# Side-chain replacements in a minibinder against a GIY-YIG nuclease

The target was a GIY-YIG nuclease family protein from Eggerthellaceae: MQAPGSDSSSFFLYVLECADGTWYTGYTVDVDERVRAHNAGAGAKYTRSRRPVRLLVQATFATKHEAMSAEYRFKRLSRRQKERLVRRAAREPFEHVLRAIMPSAPARADKDEAPSAEDAEGGAVA

The starting design was a 64-residue minibinder: MSDAELEAELGIALAALRRYLRNPRRMERVLDRFVRLYPQVKSPAIRARQMRRYEEVMRNVGPG

Here is the predicted structure of the unmutated complex.
Amino acid sequence: MQAPGSDSSSFFLYVLECADGTWYTGYTVDVDERVRAHNAGAGAKYTRSRRPVRLLVQATFATKHEAMSAEYRFKRLSRRQKERLVRRAAREPFEHVLRAIMPSAPARADKDEAPSAEDAEGGAVA
Amino acid sequence: MSDAELEAELGIALAALRRYLRNPRRMERVLDRFVRLYPQVKSPAIRARQMRRYEEVMRNVGPG
């Protein structure tokens, strides 16, 4: 629960390990709430049959767009590539690790990075 | 825009995300559109449904 008067909006990519050893990547504004939802069967269809799940890593982004873009790009990686990035998170913040797959210079180095984050509800994101 | 109109526009955006899974530039623009429209939905139930639909699209990229 964020403190009153806090202006920070934080958006998260998170990675779960499912009971069958597979991984699940999602986006949310509240990681703890989202993990509880997954374990309660109110998360994604994929995780419902693969409970319990546990959080492996999370990454914090300033905008919803960035978090969702990271989710898209991370999901496209092979399991081996994902494992390499997650292992680096033991030594540095995962959002720093994820820079390796994000656009390092925007395709347009202009106003595309305007904040798009007016919504802080915990979306039911995979 | 009404919730019904927003839901229709979000559906179009979700279909485009599905279509452009291999085109990062188009995906980014469509994602930006989804992110701009999604918080305008007033009904929590409709909003939750749109997130579940987003999750389904992203599952086609890969579950993890």

The site centred on a helical stretch of the target, where Met68 and Tyr72 offered nonpolar surface among Lys64, His65, Ser69, Glu71, Arg73 and Lys75. The binder covered it with its second and third helices, while its C-terminal loop reached target Thr25, Tyr46 and Lys82.

All structures were computer models, and effects on binding were predicted from them rather than measured. Each mutant was made from, and compared with, the best design so far, called the template.

## 1. Arginine 59 to aspartate

Arg59, in the binder's third helix, only grazed target Lys75. With aspartate there, the mutant far outperformed the starting design in silico and became the template. The binder shifted, and Asp59 formed a salt bridge with target Lys75 while packing against and hydrogen-bonding to target Tyr24. Exchanging a positive charge for a negative one beside the lysine probably turned repulsion into attraction.

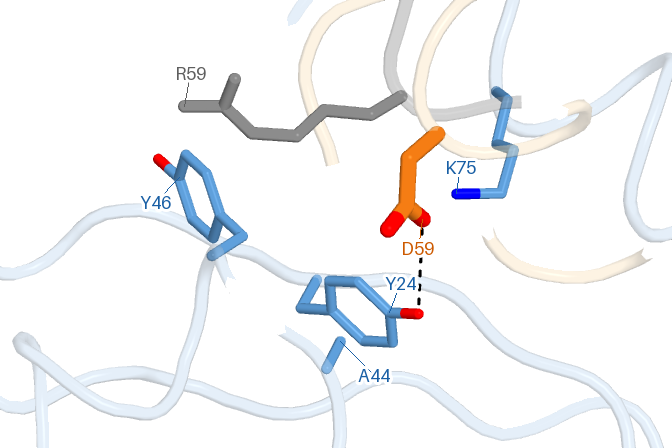
Arginine 59 (gray) to aspartate (orange), with target Tyr24, Ala44, Tyr46 and Lys75 in blue. These views use one predicted model apiece and draw its polar contacts as dashes; only those that persist from model to model count as bonds in the text.

## 2. Methionine 27 to phenylalanine and valine 35 to isoleucine

In the binder's second helix, Met27 rested on target Tyr72, and Val35 on target Lys64 and His65. The pair of replacements was predicted to be deleterious and was dropped. In a shifted pose, Phe27 still met target Tyr72 and Ile35 lay against target His65 and Met68, but binder Asp32 took over from Glu28 in hydrogen-bonding to that histidine. Extra bulk at either position may have disturbed the fit.

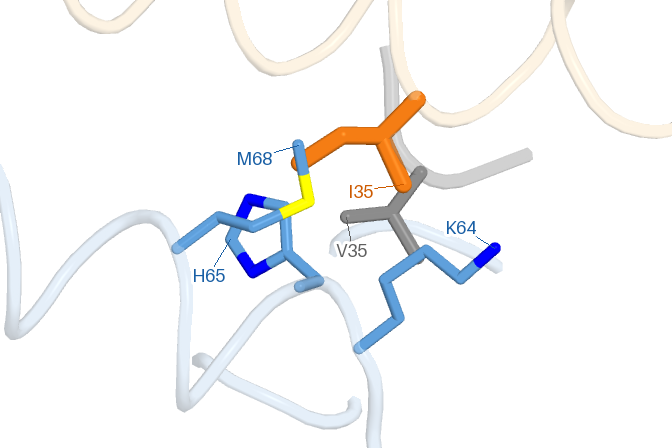
Valine 35 to isoleucine, with target Lys64, His65 and Met68.

## 3. Glutamate 55 to glutamine

In the template, Glu55 of the third helix formed a salt bridge with target Arg34. The glutamine mutant underperformed in silico and was set aside. The binder moved, leaving Gln55 in only faint contact with target Tyr27 and Arg34. Because glutamine is similar in size but uncharged, the lost charge pair was the likely cause.

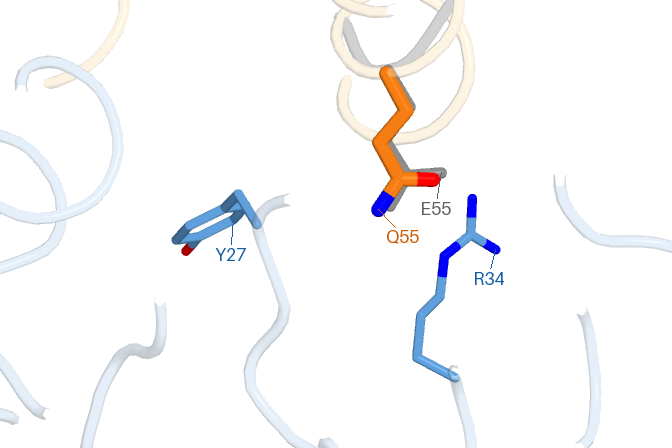
Glutamate 55 to glutamine near target Tyr27 and Arg34, with the old binder overlaid on the new pose.

## 4. Proline 63 to leucine

Pro63, in the binder's terminal loop, brushed target Lys75. Leucine was predicted to be deleterious, so proline stayed. Leu63 packed against target Tyr46 in an altered pose, but the backbone of binder Gly64 lost its hydrogen bond to target Lys82. Proline's ring restricts the backbone and may have helped position the tail.

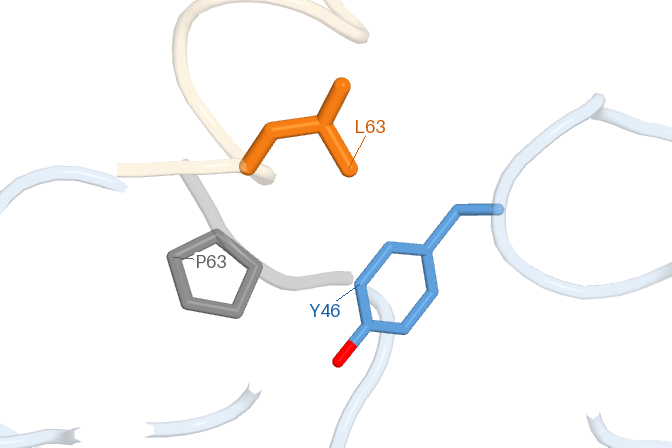
Proline 63 to leucine, beside target Tyr46.

## 5. Tyrosine 20 to arginine

Tyr20, in the binder's first helix, made marginal contact with target Tyr72. The arginine mutant underperformed by a wide margin in silico and was discarded. Arg20 made equally little contact. Elsewhere, binder Val61 left target Arg76, and the backbone of binder Met58 gained a hydrogen bond to target Lys75. These changes did not readily explain so large an effect.

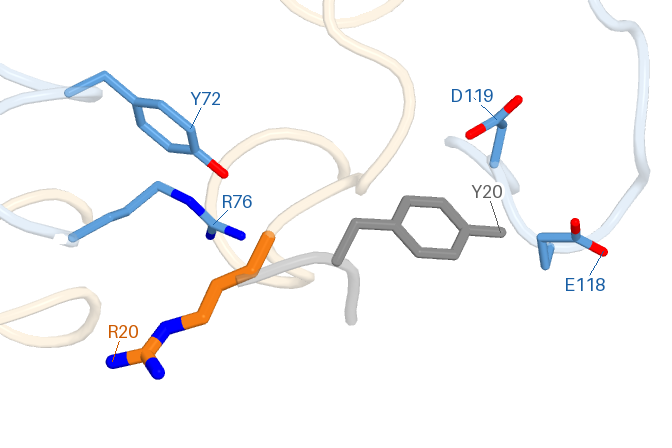
Tyrosine 20 to arginine, with target Tyr72, Arg76, Glu118 and Asp119.

## 6. Arginine 26 to tyrosine

Arg26, in the binder's second helix, had no lasting contact with the target. Tyrosine was predicted to be neutral, and the template stood. Tyr26 found no partner either, although the pose changed and binder Tyr38 settled against target Lys64. The position seemed to contribute little directly to the interface.

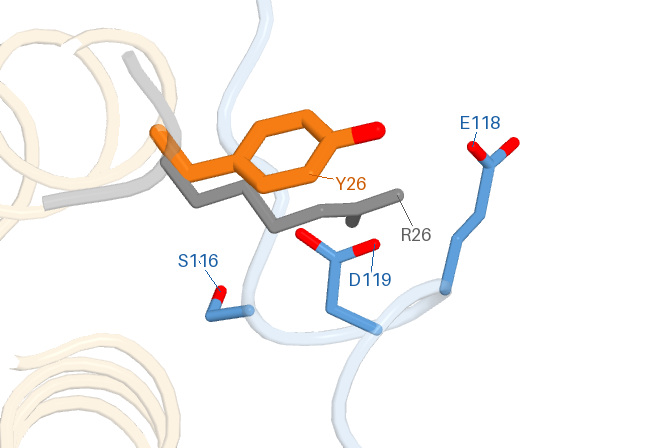
Arginine 26 to tyrosine, with target Ser116, Glu118 and Asp119.

## 7. Arginine 26 to alanine and aspartate 32 to alanine

Binder Arg26 lacked a steady partner, while Asp32, further along the helix, made a backbone hydrogen bond to target His65. The double mutant outperformed the template in silico, and both alanines were carried forward. Ala26 remained free of the target, and Ala32 only skimmed target His65, so the contacts did not account for the gain. Alanine's preference for helices may have helped, but neither replacement was tested alone.

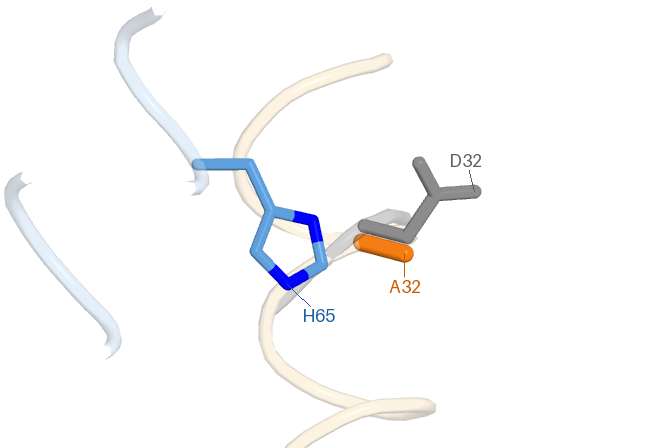
Aspartate 32 to alanine, beside target His65.

## 8. Glutamate 55 to lysine

Binder Glu55 was still paired with target Arg34. Reversing its charge was predicted to be strongly deleterious, and glutamate was retained. Lys55 made no salt bridge and scarcely reached target Tyr27, while binder Phe34 and Val61 lost their packing against target Met68 and Arg76, respectively. Together with the glutamine mutant, this suggested that the target's Arg34 favored a negative partner and repelled a positive one.

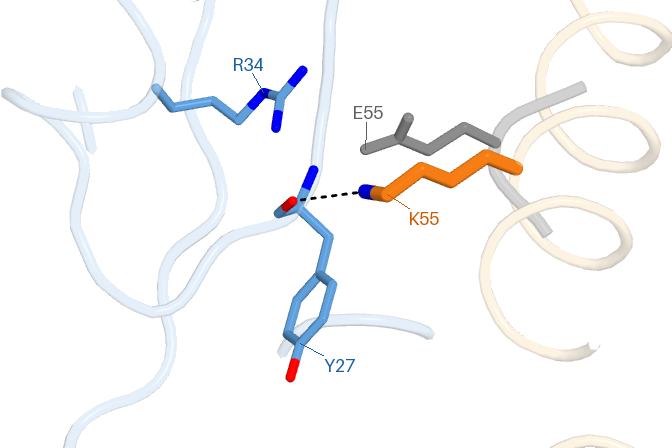
Glutamate 55 to lysine, with target Tyr27 and Arg34.

## 9. Alanine 32 to lysine

Binder Ala32 lay just within reach of target His65. The lysine mutant performed about as well as the template in silico and was not adopted. Lys32 did pack against the histidine, but the cost of restraining a long, flexible side chain may have offset the added contact.

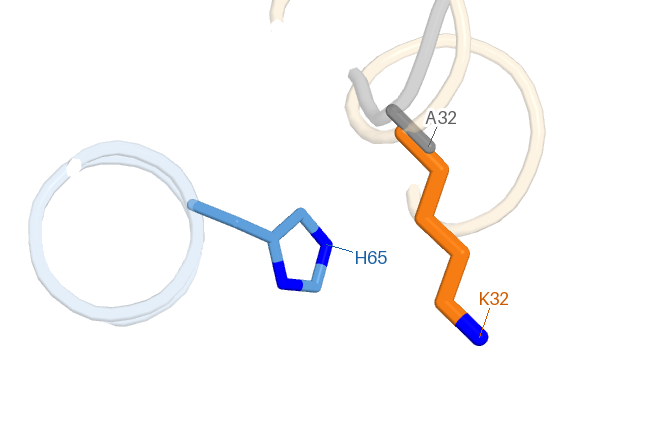
Alanine 32 to lysine, next to target His65.

## 10. Methionine 58 to histidine

Met58, in the binder's third helix, nestled against target Glu71, Tyr72 and Lys75. Histidine was predicted to be highly deleterious and was rejected. The mutant could not be placed reliably on the target, so its contacts were unknown. A rigid, polar ring was probably a poor substitute for a pliable, nonpolar chain between these residues.

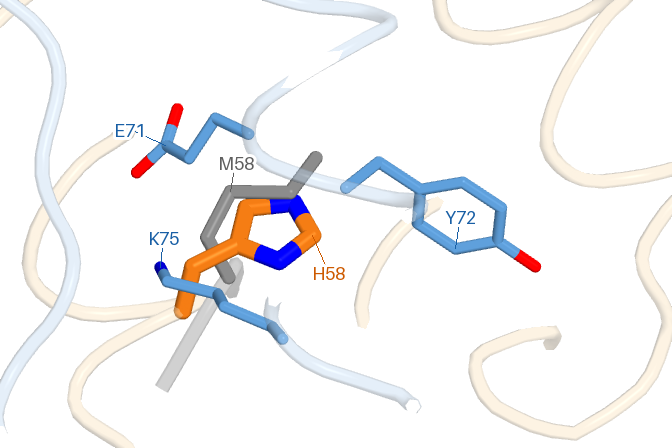
Methionine 58 to histidine, with target Glu71, Tyr72 and Lys75.

## 11. Proline 24 to tryptophan and glycine 64 to leucine

Pro24, in the binder's second helix, lay against target Tyr72 and Arg76. The binder's terminal Gly64 hydrogen-bonded through its backbone to target Trp23, Thr25 and Lys82. The mutant severely underperformed in silico, and neither replacement was kept. No dependable pose emerged. Either larger side chain could have crowded a close-fitting spot, and their effects could not be separated.

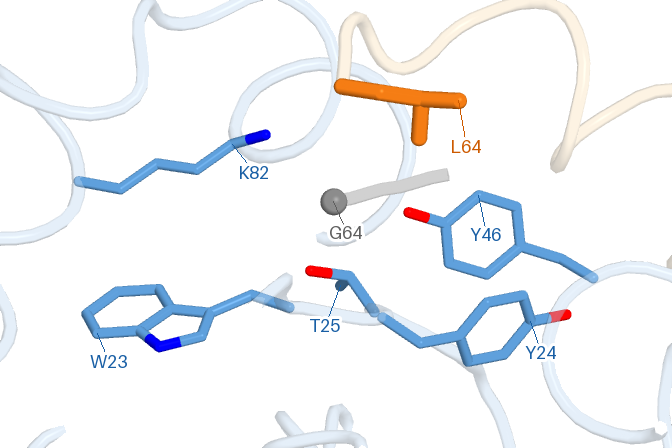
Glycine 64 to leucine, overlaid on the earlier pose, with target Trp23, Tyr24, Thr25, Tyr46 and Lys82.

## 12. Valine 35 to tryptophan

Binder Val35 sat against target Lys64 and His65. Tryptophan was predicted to be very deleterious, so valine remained. The modelling gave no trustworthy arrangement of the complex. The large indole ring probably needed more room than the opposing helices allowed.

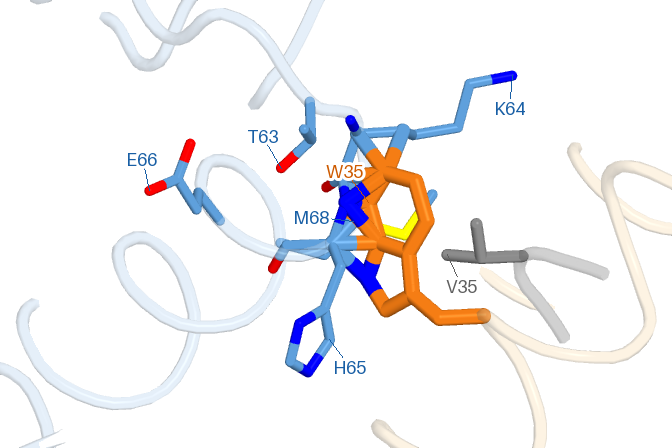
Valine 35 to tryptophan, with target Thr63, Lys64, His65, Glu66 and Met68.

## 13. Valine 35 to tyrosine and glycine 62 to tryptophan

Binder Val35 touched target Lys64 and His65, and Gly62, in the binder's terminal loop, made a backbone hydrogen bond to target Lys75. This mutant greatly underperformed in silico and was dropped.

Tyr35 met target His65, Met68 and Ser69, hydrogen-bonding to the methionine's backbone. Trp62 kept its backbone bond and packed against target Tyr72 and Lys75. However, the binder shifted, its Leu21 and Glu28 lost hydrogen bonds to target Tyr72 and His65, respectively, and its Leu31 moved from target Met68 to Tyr72. One or both aromatic side chains may have pushed it out of register.

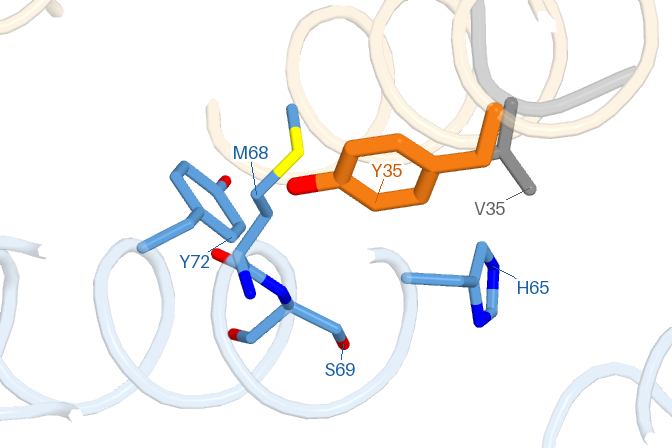
Valine 35 to tyrosine near target His65, Met68, Ser69 and Tyr72, with the old binder overlaid on the new pose.

## 14. Leucine 21 to isoleucine

Leu21, in the loop after the binder's first helix, hydrogen-bonded through its backbone to target Tyr72. The replacement was predicted to be neutral, leaving the template unchanged. Ile21 made the same bond, which presumably depended little on how the side chain branched.

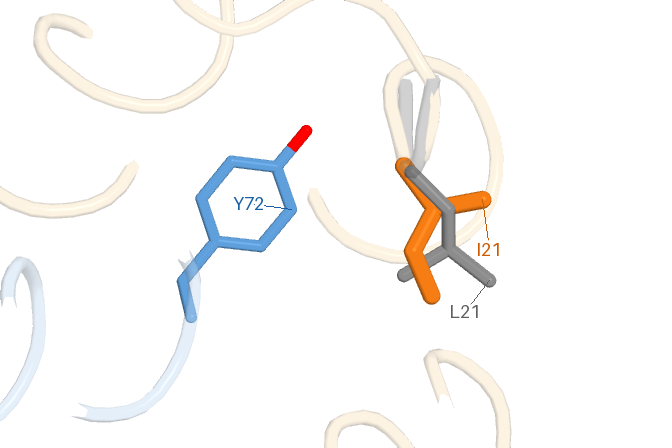
Leucine 21 to isoleucine, beside target Tyr72.

## 15. Proline 39 to aspartate

Pro39, in the binder's second helix, lightly touched target Lys64. Aspartate was predicted to be beneficial and entered the template. Asp39 formed a salt bridge with that lysine, although it also lay near the like-charged target Asp7, and binder Arg47 now came close to target Lys64. The new bridge apparently outweighed both repulsions, and removing a proline may also have steadied the helix.

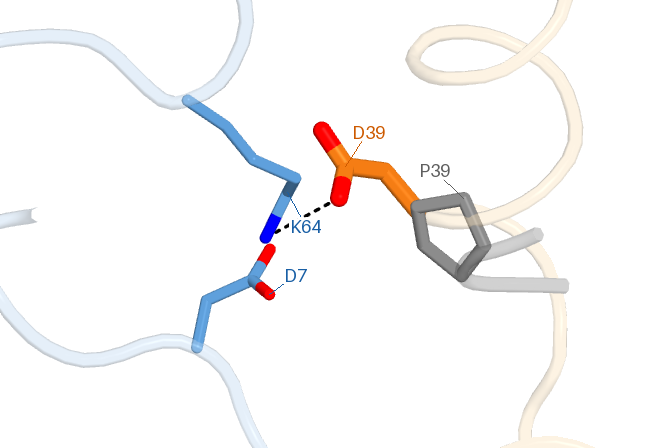
Proline 39 to aspartate, with target Asp7 and Lys64.

## 16. Arginine 47 to lysine

Arg47, in the binder's third helix, formed a salt bridge with target Asp7 while lying near target Lys64. The lysine mutant roughly matched the template in silico and was not kept. Lys47 had no persistent target contact, so the loss of an attraction and of a repulsion may have cancelled out.

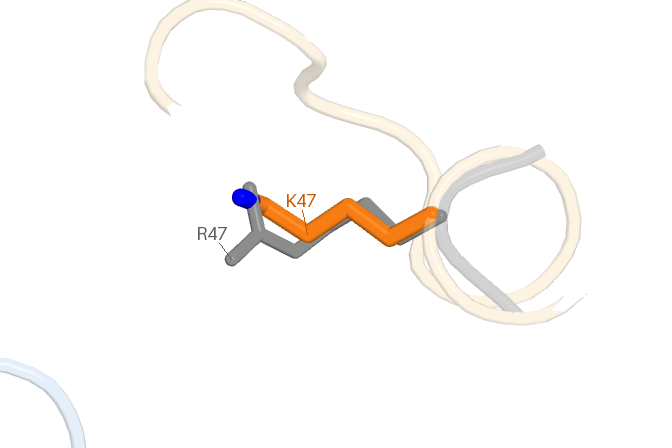
Arginine 47 to lysine, with the old binder overlaid on the new pose and no target residue near enough to draw.

## The resulting design

The best design was mutant 15, which carried Ala26, Ala32, Asp39 and Asp59. It far outperformed the starting design in silico, and its interface was modelled with confidence.

Its sequence was: MSDAELEAELGIALAALRRYLRNPRAMERVLARFVRLYDQVKSPAIRARQMRRYEEVMDNVGPG

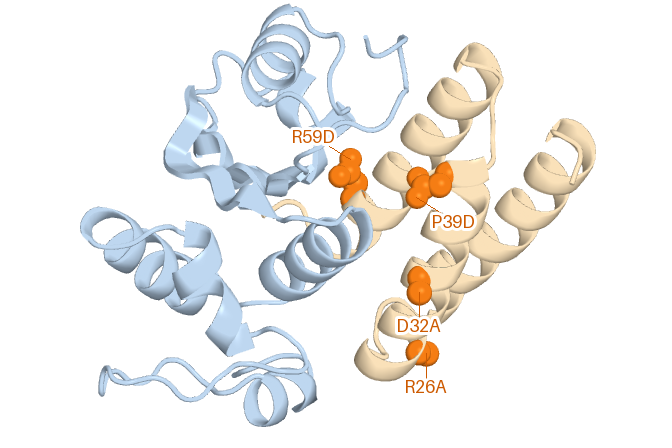
The whole complex, with the target pale blue, the binder pale orange and side chains that differ from the start as orange spheres.

## What the target wants from a binder

The predictions favored a nonpolar core over target Met68 and Tyr72. Binder Leu31, Phe34, Met51 and Tyr54 covered the methionine, and binder Pro24, Met27 and Val61 covered the tyrosine. Alongside them, the binder fared best with a compact valine at 35 and a flexible methionine at 58.

Around that core, the models favored acidic side chains facing basic ones: binder Asp39, Glu55 and Asp59 paired with target Lys64, Arg34 and Lys75, respectively. Binder Glu28, never varied, likewise paired with target Arg73. The binder's Gly62, Pro63 and Gly64 supplied backbone hydrogen bonds, and its Tyr20 was preferred to arginine despite little contact.

Binder positions 21, 26, 32 and 47 tolerated the replacements tried. The predictions argued against removing or reversing the charge at 55, and against histidine at 58, tryptophan at 35 and leucine at 63. Bulky residues in place of the tail glycines also looked unfavorable, though they were tested only alongside other replacements.